Mutations in a nanobody designed against a Rothia ATP-binding protein

The target was an ATP-binding protein from Rothia, possibly a single domain of it: MEIKIGIRHISREVTLETKESVETIRTKVADAITNGSLLEITDDKGATTLVPGEQIGYVELGSEEKRRVGFGVGA

The starting nanobody, numbered sequentially along the chain like the target: QVQLQESGGGLVQAGGSLRLSCAASGSSFIVIGDGWYRQAPGKQRELLASIMSDGRINYADSVKDRFTISRDNAKNTVYLQINSLKPEDTAVYYCNSLTEGSKHRLYNYWGQGTQVTVSS

Co-folded model of the target and the binder:
């Protein structure tokens, strides 16, 4: 799943590919923002991205799965 | 799109109180949670309080005895009652709203901020 993170005061989106589920990412984002903590996302290469919750402007979860469009993933 | 407007800031004497309001307006959206932050000049923005759509409330330890967050769902308005104010509470106070739109898109909307100034 591709995700895009908009960070306050930075015009370029952070784009990364993750194996984590939509539900897991949604929960992590909500927790980081509402608890004032770090969002931690591990990409498909094993690298970890850390974003302070207060710096998150938006998170776009891959609205369509690129490799499984139309297969009802997570239905 | 969602817009947030804070109000209720101003100049207040130490020991005083203010009630901050954050009114949300815009197109259809699902609120996941709302929060209040503050930022003093030269400092990082810090979380003060949050209220989740499921009713969970969180406070920073520094303010938990003095600040109260609440929400009026009918008005899409979040409040922060700030009591026993000290000069160190002087900052711009920001509300935020974490919302979910279609296709698992999460947005963290911020207001423009309201100044709170506490004189000694």
């Amino acid at each position: 799943m591709e995700i895009k993170i908009g960070i306050r005061h930075i015009s370029r989106e952070v784009t990364l590919e993750t194996k984590e589920s939509v539900e897991t990412i949604r929960t992590k984002v909500a927790d980081a923002i509402t608890n004032g903590s770090l969002l931690e996302i591990t990409d498909d290469k094993g690298a970890t991205t850390l974003v302070p919750g207060e710096q998150i402007g938006y998170v776009e979860l891959g609205s369509e799965e690129k490799r499984r469009v139309g297969f009802g993933v997570g239905a | 799109q969602v817009q947030l407007q804070e109000s209720g800031g101003g100049l207040v004497q130490a020991g005083g109180s203010l009630r901050l309001s954050c009114a949300a307006s815009g197109s259809s959206f699902i609120v996941i949670g709302d929060g209040w932050y503050r930022q003093a000049p030269g400092k990082q923005r810090e979380l003060l309080a949050s209220i989740m759509s499921d009713g969970r409330i969180n406070y920073a330890d520094s303010v938990k005895d003095r600040f109260t967050i609440s929400r009026d769902n009918a008005k899409n308005t979040v409040y922060l009652q700030i009591n026993s104010l000290k000069p160190e509470d002087t900052a711009v106070y920001y509300c935020n709203s974490l919302t979910e739109g279609s296709k698992h898109r999460l947005y963290n909307y911020w207001g423009q901020g309201t100044q709170v100034t506490v004189s000694s």

All structures and binding outcomes described here are computed predictions, with no affinity measurements behind them.

The first variant, Asn58Gln + Asn108Ile, was predicted to bind far more weakly than the starting design and could not be placed reliably on the target. The nanobody's Asn58, in CDR2, had only grazed target Thr34 and Asn35. Its Asn108, in CDR3, had lain against target Ile33 and Gly57, paired backbone to backbone with Gly57, and hydrogen-bonded to the backbone of Ile56. Isoleucine has no amide for that last bond, a plausible cause of the loss, although the two mutations were not separated.

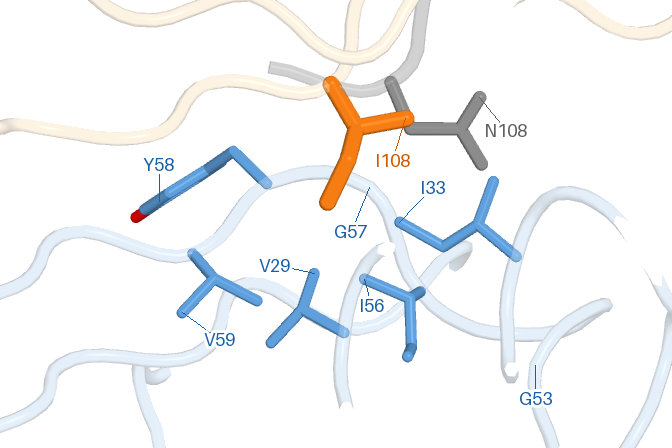
Asn108Ile near target Ile33, Ile56 and Gly57, with the old side chain in gray, the new one in orange and target residues in blue. Dashes in these pictures mark polar contacts in a single prediction; a bond that most other predictions lack is treated as absent in the text.

Glu100Asp + Leu106Val was expected to hurt, and its binding mode was uncertain. Both mutations shortened CDR3 side chains that reached a target helix. Glu100 had formed a salt bridge with target Arg26, while Leu106 had rested on Arg26 and Val29 and paired its backbone with target Val59. Charge and hydrophobic character were preserved, so lost reach at either position may have been the problem.

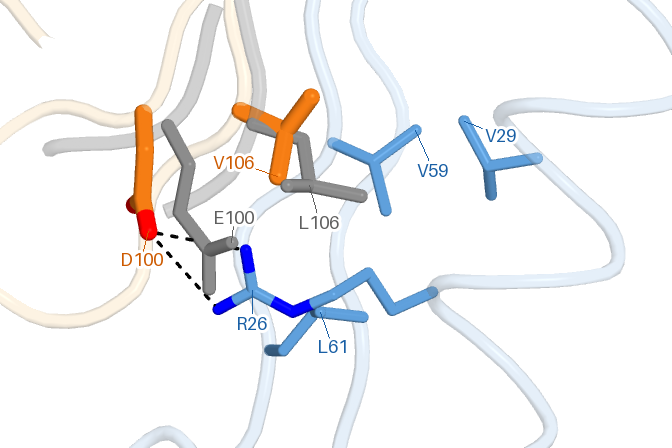
Glu100Asp and Leu106Val with target Arg26, Val29, Val59 and Leu61.

With Lys103His + Tyr107Phe, predicted affinity was essentially unchanged. CDR3 position 103 only brushed target Leu61 with either side chain. Phe107 lay against target Tyr58 as the tyrosine had, suggesting that the ring mattered more than the hydroxyl. A contact between framework Tyr37 and target Glu54 disappeared at no evident cost.

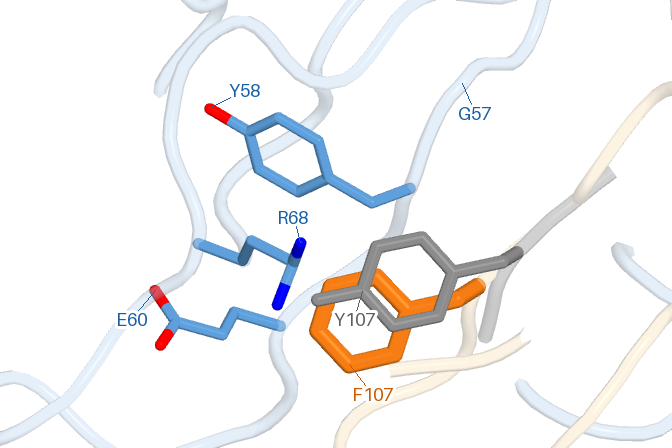
Tyr107Phe beside target Gly57, Tyr58 and Glu60.

Asn58Ser + Leu106Val was predicted to be very harmful, leaving no dependable model of the complex. Valine is shorter than leucine and branches next to the backbone, so it may have fitted poorly against target Arg26 and Val29. The nanobody's Asn58 had made only glancing contact with the target, but its replacement could also have contributed.

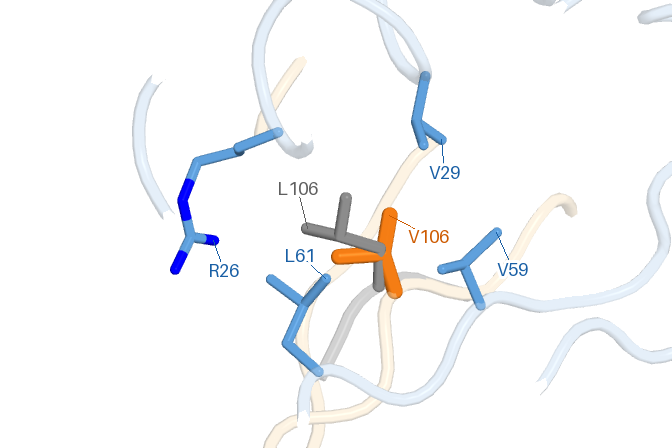
Leu106Val among target Arg26, Val29, Val59 and Leu61.

Predicted affinity fell sharply with Asn58Gln + Asn96Leu, again without a trustworthy pose. Neither asparagine had been much engaged: Asn58 skimmed target Thr34 and Asn35, and Asn96, at the base of CDR3, skimmed target Ile33. Such light contacts did not explain the loss. Every variant that replaced the nanobody's Asn58 had fared badly, though always with a second mutation present.

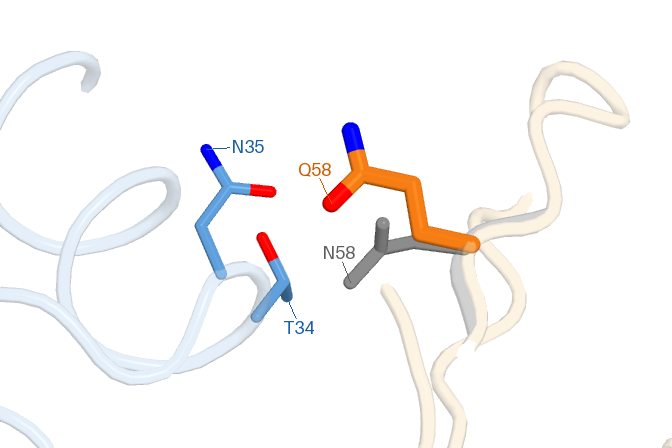
Asn58Gln near target Thr34 and Asn35, with the variant laid onto the earlier design's pose.

Met52Gln + Tyr107Trp was predicted to be harmless but no help. In CDR2, Gln52 kept the methionine's contact with target Thr34 and added a hydrogen bond to it. Trp107 sat against target Tyr58, which evidently accommodated a larger ring. A new hydrogen bond need not bring a net gain, since the polar groups involved must first give up water.

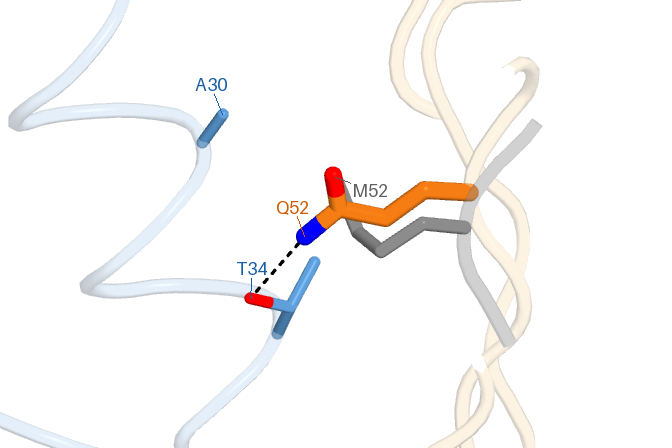
Met52Gln next to target Ala30 and Thr34.

Ile32Leu + Gly101Leu was predicted to bind more tightly and became the parent sequence. In CDR1, Ile32 had lightly touched target Arg26 and Ala30, and Leu32 lightly touched only Arg26. CDR3 position 101 had no persistent contact before or after. The contacts did not account for the gain; an effect on loop shape was possible, but neither mutation could be credited alone.

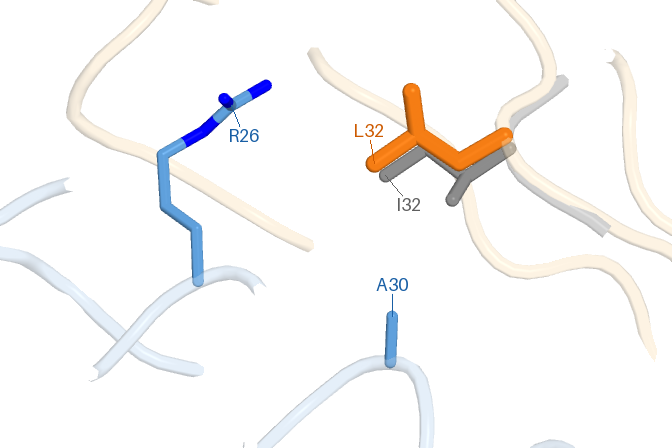
Ile32Leu near target Arg26 and Ala30.

Tyr107Phe, made alone on this parent, left predicted affinity about where it was. The phenyl ring still met target Tyr58, showing more directly that the hydroxyl at 107 was dispensable in the model. The mutation was not kept.

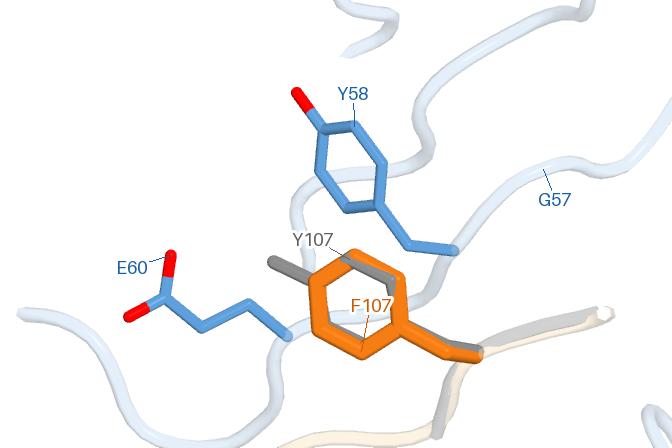
Tyr107Phe with target Gly57, Tyr58 and Glu60.

Lys103His + His104Gly was expected to hurt badly, and no convincing complex emerged. Lys103 had been in marginal contact with target Val22, Arg26 and Leu61. His104 had leaned on Val22 and Leu61 and made a backbone hydrogen bond with Leu61. Glycine can still form that bond, but it offers no side chain and adds flexibility. Lys103His had been tolerated earlier, so the trouble may have come from changing these neighboring CDR3 residues together.

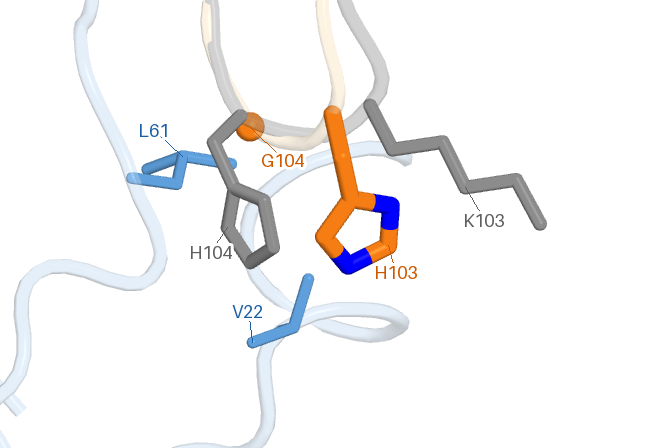
Lys103His and His104Gly beside target Val22 and Leu61.

Leu106Thr + Asn108Leu was predicted to bind much more weakly, with no well-defined position on the target. Threonine put a small polar group where leucine had covered target Arg26 and Val29. Leucine at 108, like isoleucine before it, removed the amide that could bond to the backbone of target Ile56. Both original residues had also paired with the target strand, at Val59 and Gly57 respectively, so either mutation could have unsettled that pairing.

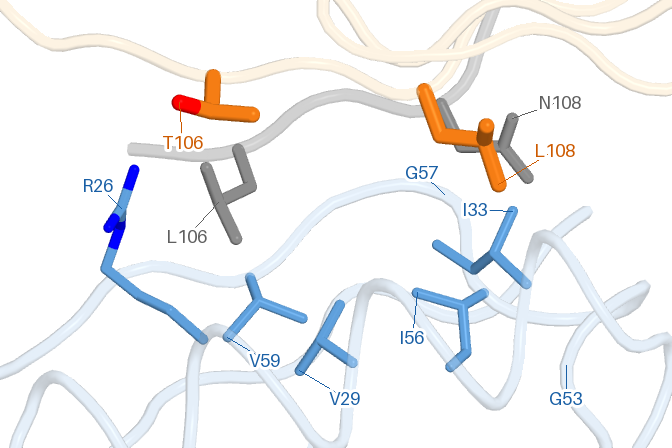
Leu106Thr and Asn108Leu with target Arg26, Val29, Ile33, Ile56, Gly57 and Val59, the variant laid onto the earlier design's pose.

With Gly33Val, predicted affinity increased greatly, and the variant became the parent sequence. This CDR1 glycine had made no lasting contact, whereas valine nestled against Ala30, Ile33 and Thr34 on the target helix. It probably filled an empty space over a largely nonpolar surface.

The surrounding contacts shifted too. The nanobody's Leu32 settled onto target Arg26, its Leu98 reached Val29, and its Asn58 gained a hydrogen bond to the backbone of Thr34. In exchange, framework Tyr37 lost its hydrogen bond to the backbone of target Ile33, framework Leu47 left target Asn35, and CDR3 Asn108 drew away from target Ile33. Because this was a single mutation, the net gain belonged to the valine.

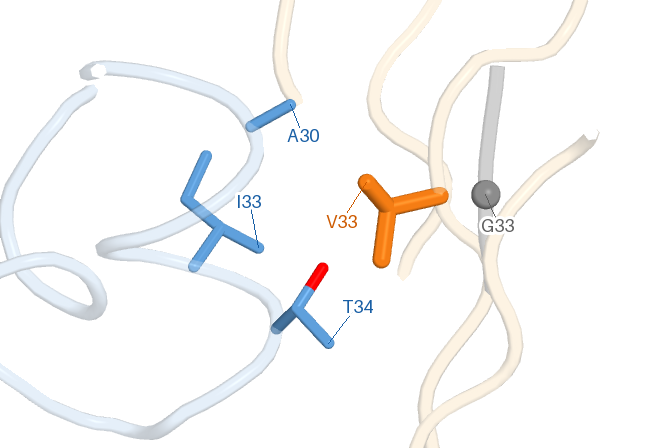
Gly33Val against target Ala30, Ile33 and Thr34.

Leu106Lys was predicted to be severely harmful, and the nanobody no longer had a reliable placement. Lysine brought a positive charge to the spot where leucine had lain on hydrophobic target Val29 and positively charged Arg26. Repulsion and the cost of burying a charge were both plausible. Together with the valine and threonine variants, this suggested that the site needed both leucine's reach and its nonpolar character.

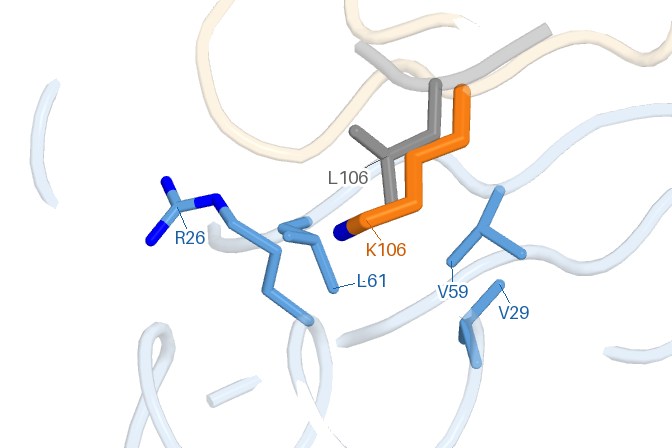
Leu106Lys among target Arg26, Val29, Val59 and Leu61, with the variant laid onto the earlier design's pose.

Tyr107Phe, now on the parent carrying Val33, was predicted to be neutral. The ring stayed against target Tyr58, so the rearranged interface seemed no more dependent on the hydroxyl than before. Tyrosine was retained.

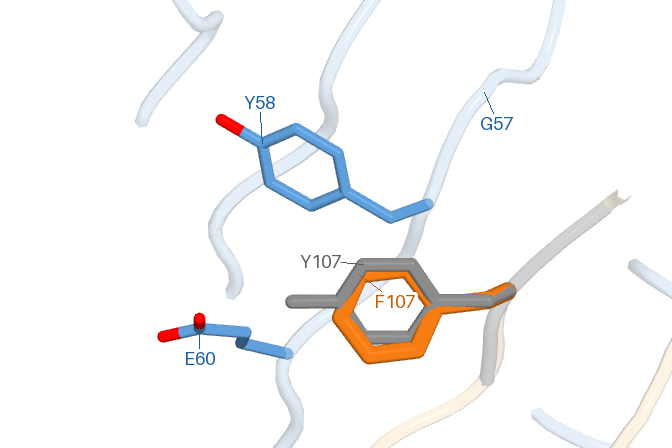
Tyr107Phe alongside target Gly57, Tyr58 and Glu60.

Predicted affinity decreased with Leu32Phe + Tyr107Leu. Phe32 still rested on target Arg26, but Leu107 only skimmed target Gly57 and Tyr58, and the nanobody's Leu98 lost its contact with target Val29. Since phenylalanine and tryptophan had both preserved the contact with Tyr58, losing the aromatic ring at 107 was a likely cause, though the bulkier Phe32 may have shared the blame.

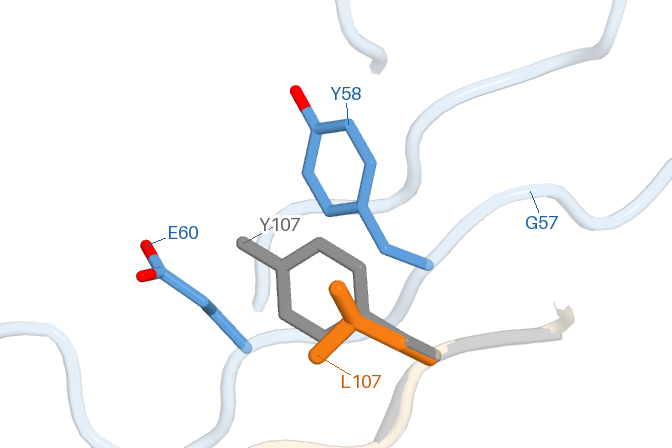
Tyr107Leu beside target Gly57, Tyr58 and Glu60.

Leu106Lys + Tyr107Lys was predicted to bind far more weakly and gave no credible pose. It removed both the leucine that covered target Arg26 and Val29 and the ring that met target Tyr58. Leu106Lys alone had already caused a large predicted loss, so little could be learned about lysine at 107.

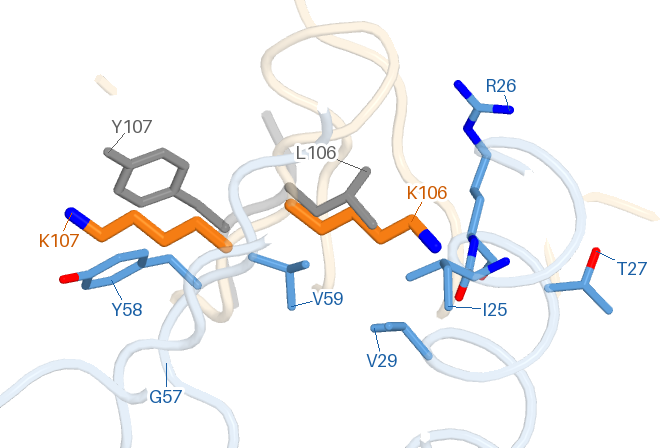
Leu106Lys and Tyr107Lys near target Arg26, Val29, Tyr58 and Val59, with the variant laid onto the earlier design's pose.

Met52Asn + His104Gly was expected to help, and both mutations were kept. Asn52 traded the methionine's nonpolar contact with target Thr34 for a hydrogen bond. Gly104 lost the histidine's additional hydrogen bond to the backbone of target Leu61 but preserved the backbone pairing with it. The histidine was therefore not essential, and the earlier loss with His104Gly presumably depended on its partner mutation or on the parent of that time. Which mutation supplied this gain was unresolved, especially as Gln52 had also bonded to Thr34 in a variant with no predicted benefit.

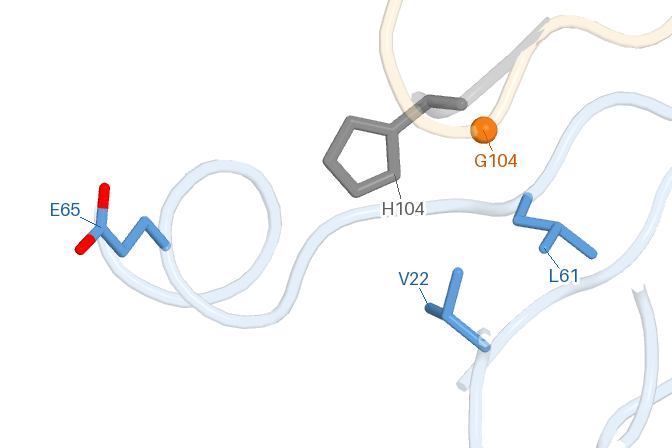
His104Gly near target Val22, Leu61 and Glu65.

This variant was the best overall and was predicted to bind far more tightly than the start, with a confidently modelled interface. It carried Ile32Leu + Gly33Val + Met52Asn + Gly101Leu + His104Gly: QVQLQESGGGLVQAGGSLRLSCAASGSSFIVLVDGWYRQAPGKQRELLASINSDGRINYADSVKDRFTISRDNAKNTVYLQINSLKPEDTAVYYCNSLTELSKGRLYNYWGQGTQVTVSS

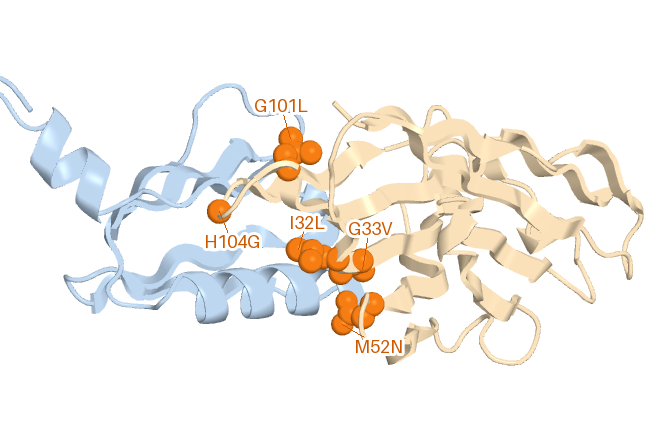
The whole final complex, with the target in pale blue, the nanobody in pale orange and the side chains that differ from the start as orange spheres.

The predictions favored a binder that covered the target helix from Arg26 to Thr34 while pairing CDR3 with the target strand from Gly57 to Leu61. On the helix, the clearest gain came from a small hydrophobic side chain, valine, at nanobody position 33. Leucines at 32, 98 and 106 extended that cover, and the nanobody's Ser50, Asn52 and Asn58 hydrogen-bonded to target Thr34. In the final model, salt bridges joined nanobody Glu100, Arg56 and Arg105 to target Arg26, Asp31 and Glu60 respectively, though none was tested alone.

Along the strand, backbone hydrogen bonds came from nanobody positions 104, 106 and 108. The favored side chains were leucine at 106, an aromatic ring at 107 against target Tyr58, and asparagine at 108, while glycine could serve at 104. The predictions argued most directly against lysine at 106. With less certainty, because the mutations came in pairs, they also disfavored smaller residues at 106, leucine or isoleucine at 108, a nonaromatic residue at 107, replacement of the nanobody's Asn58, and histidine at 103 combined with glycine at 104.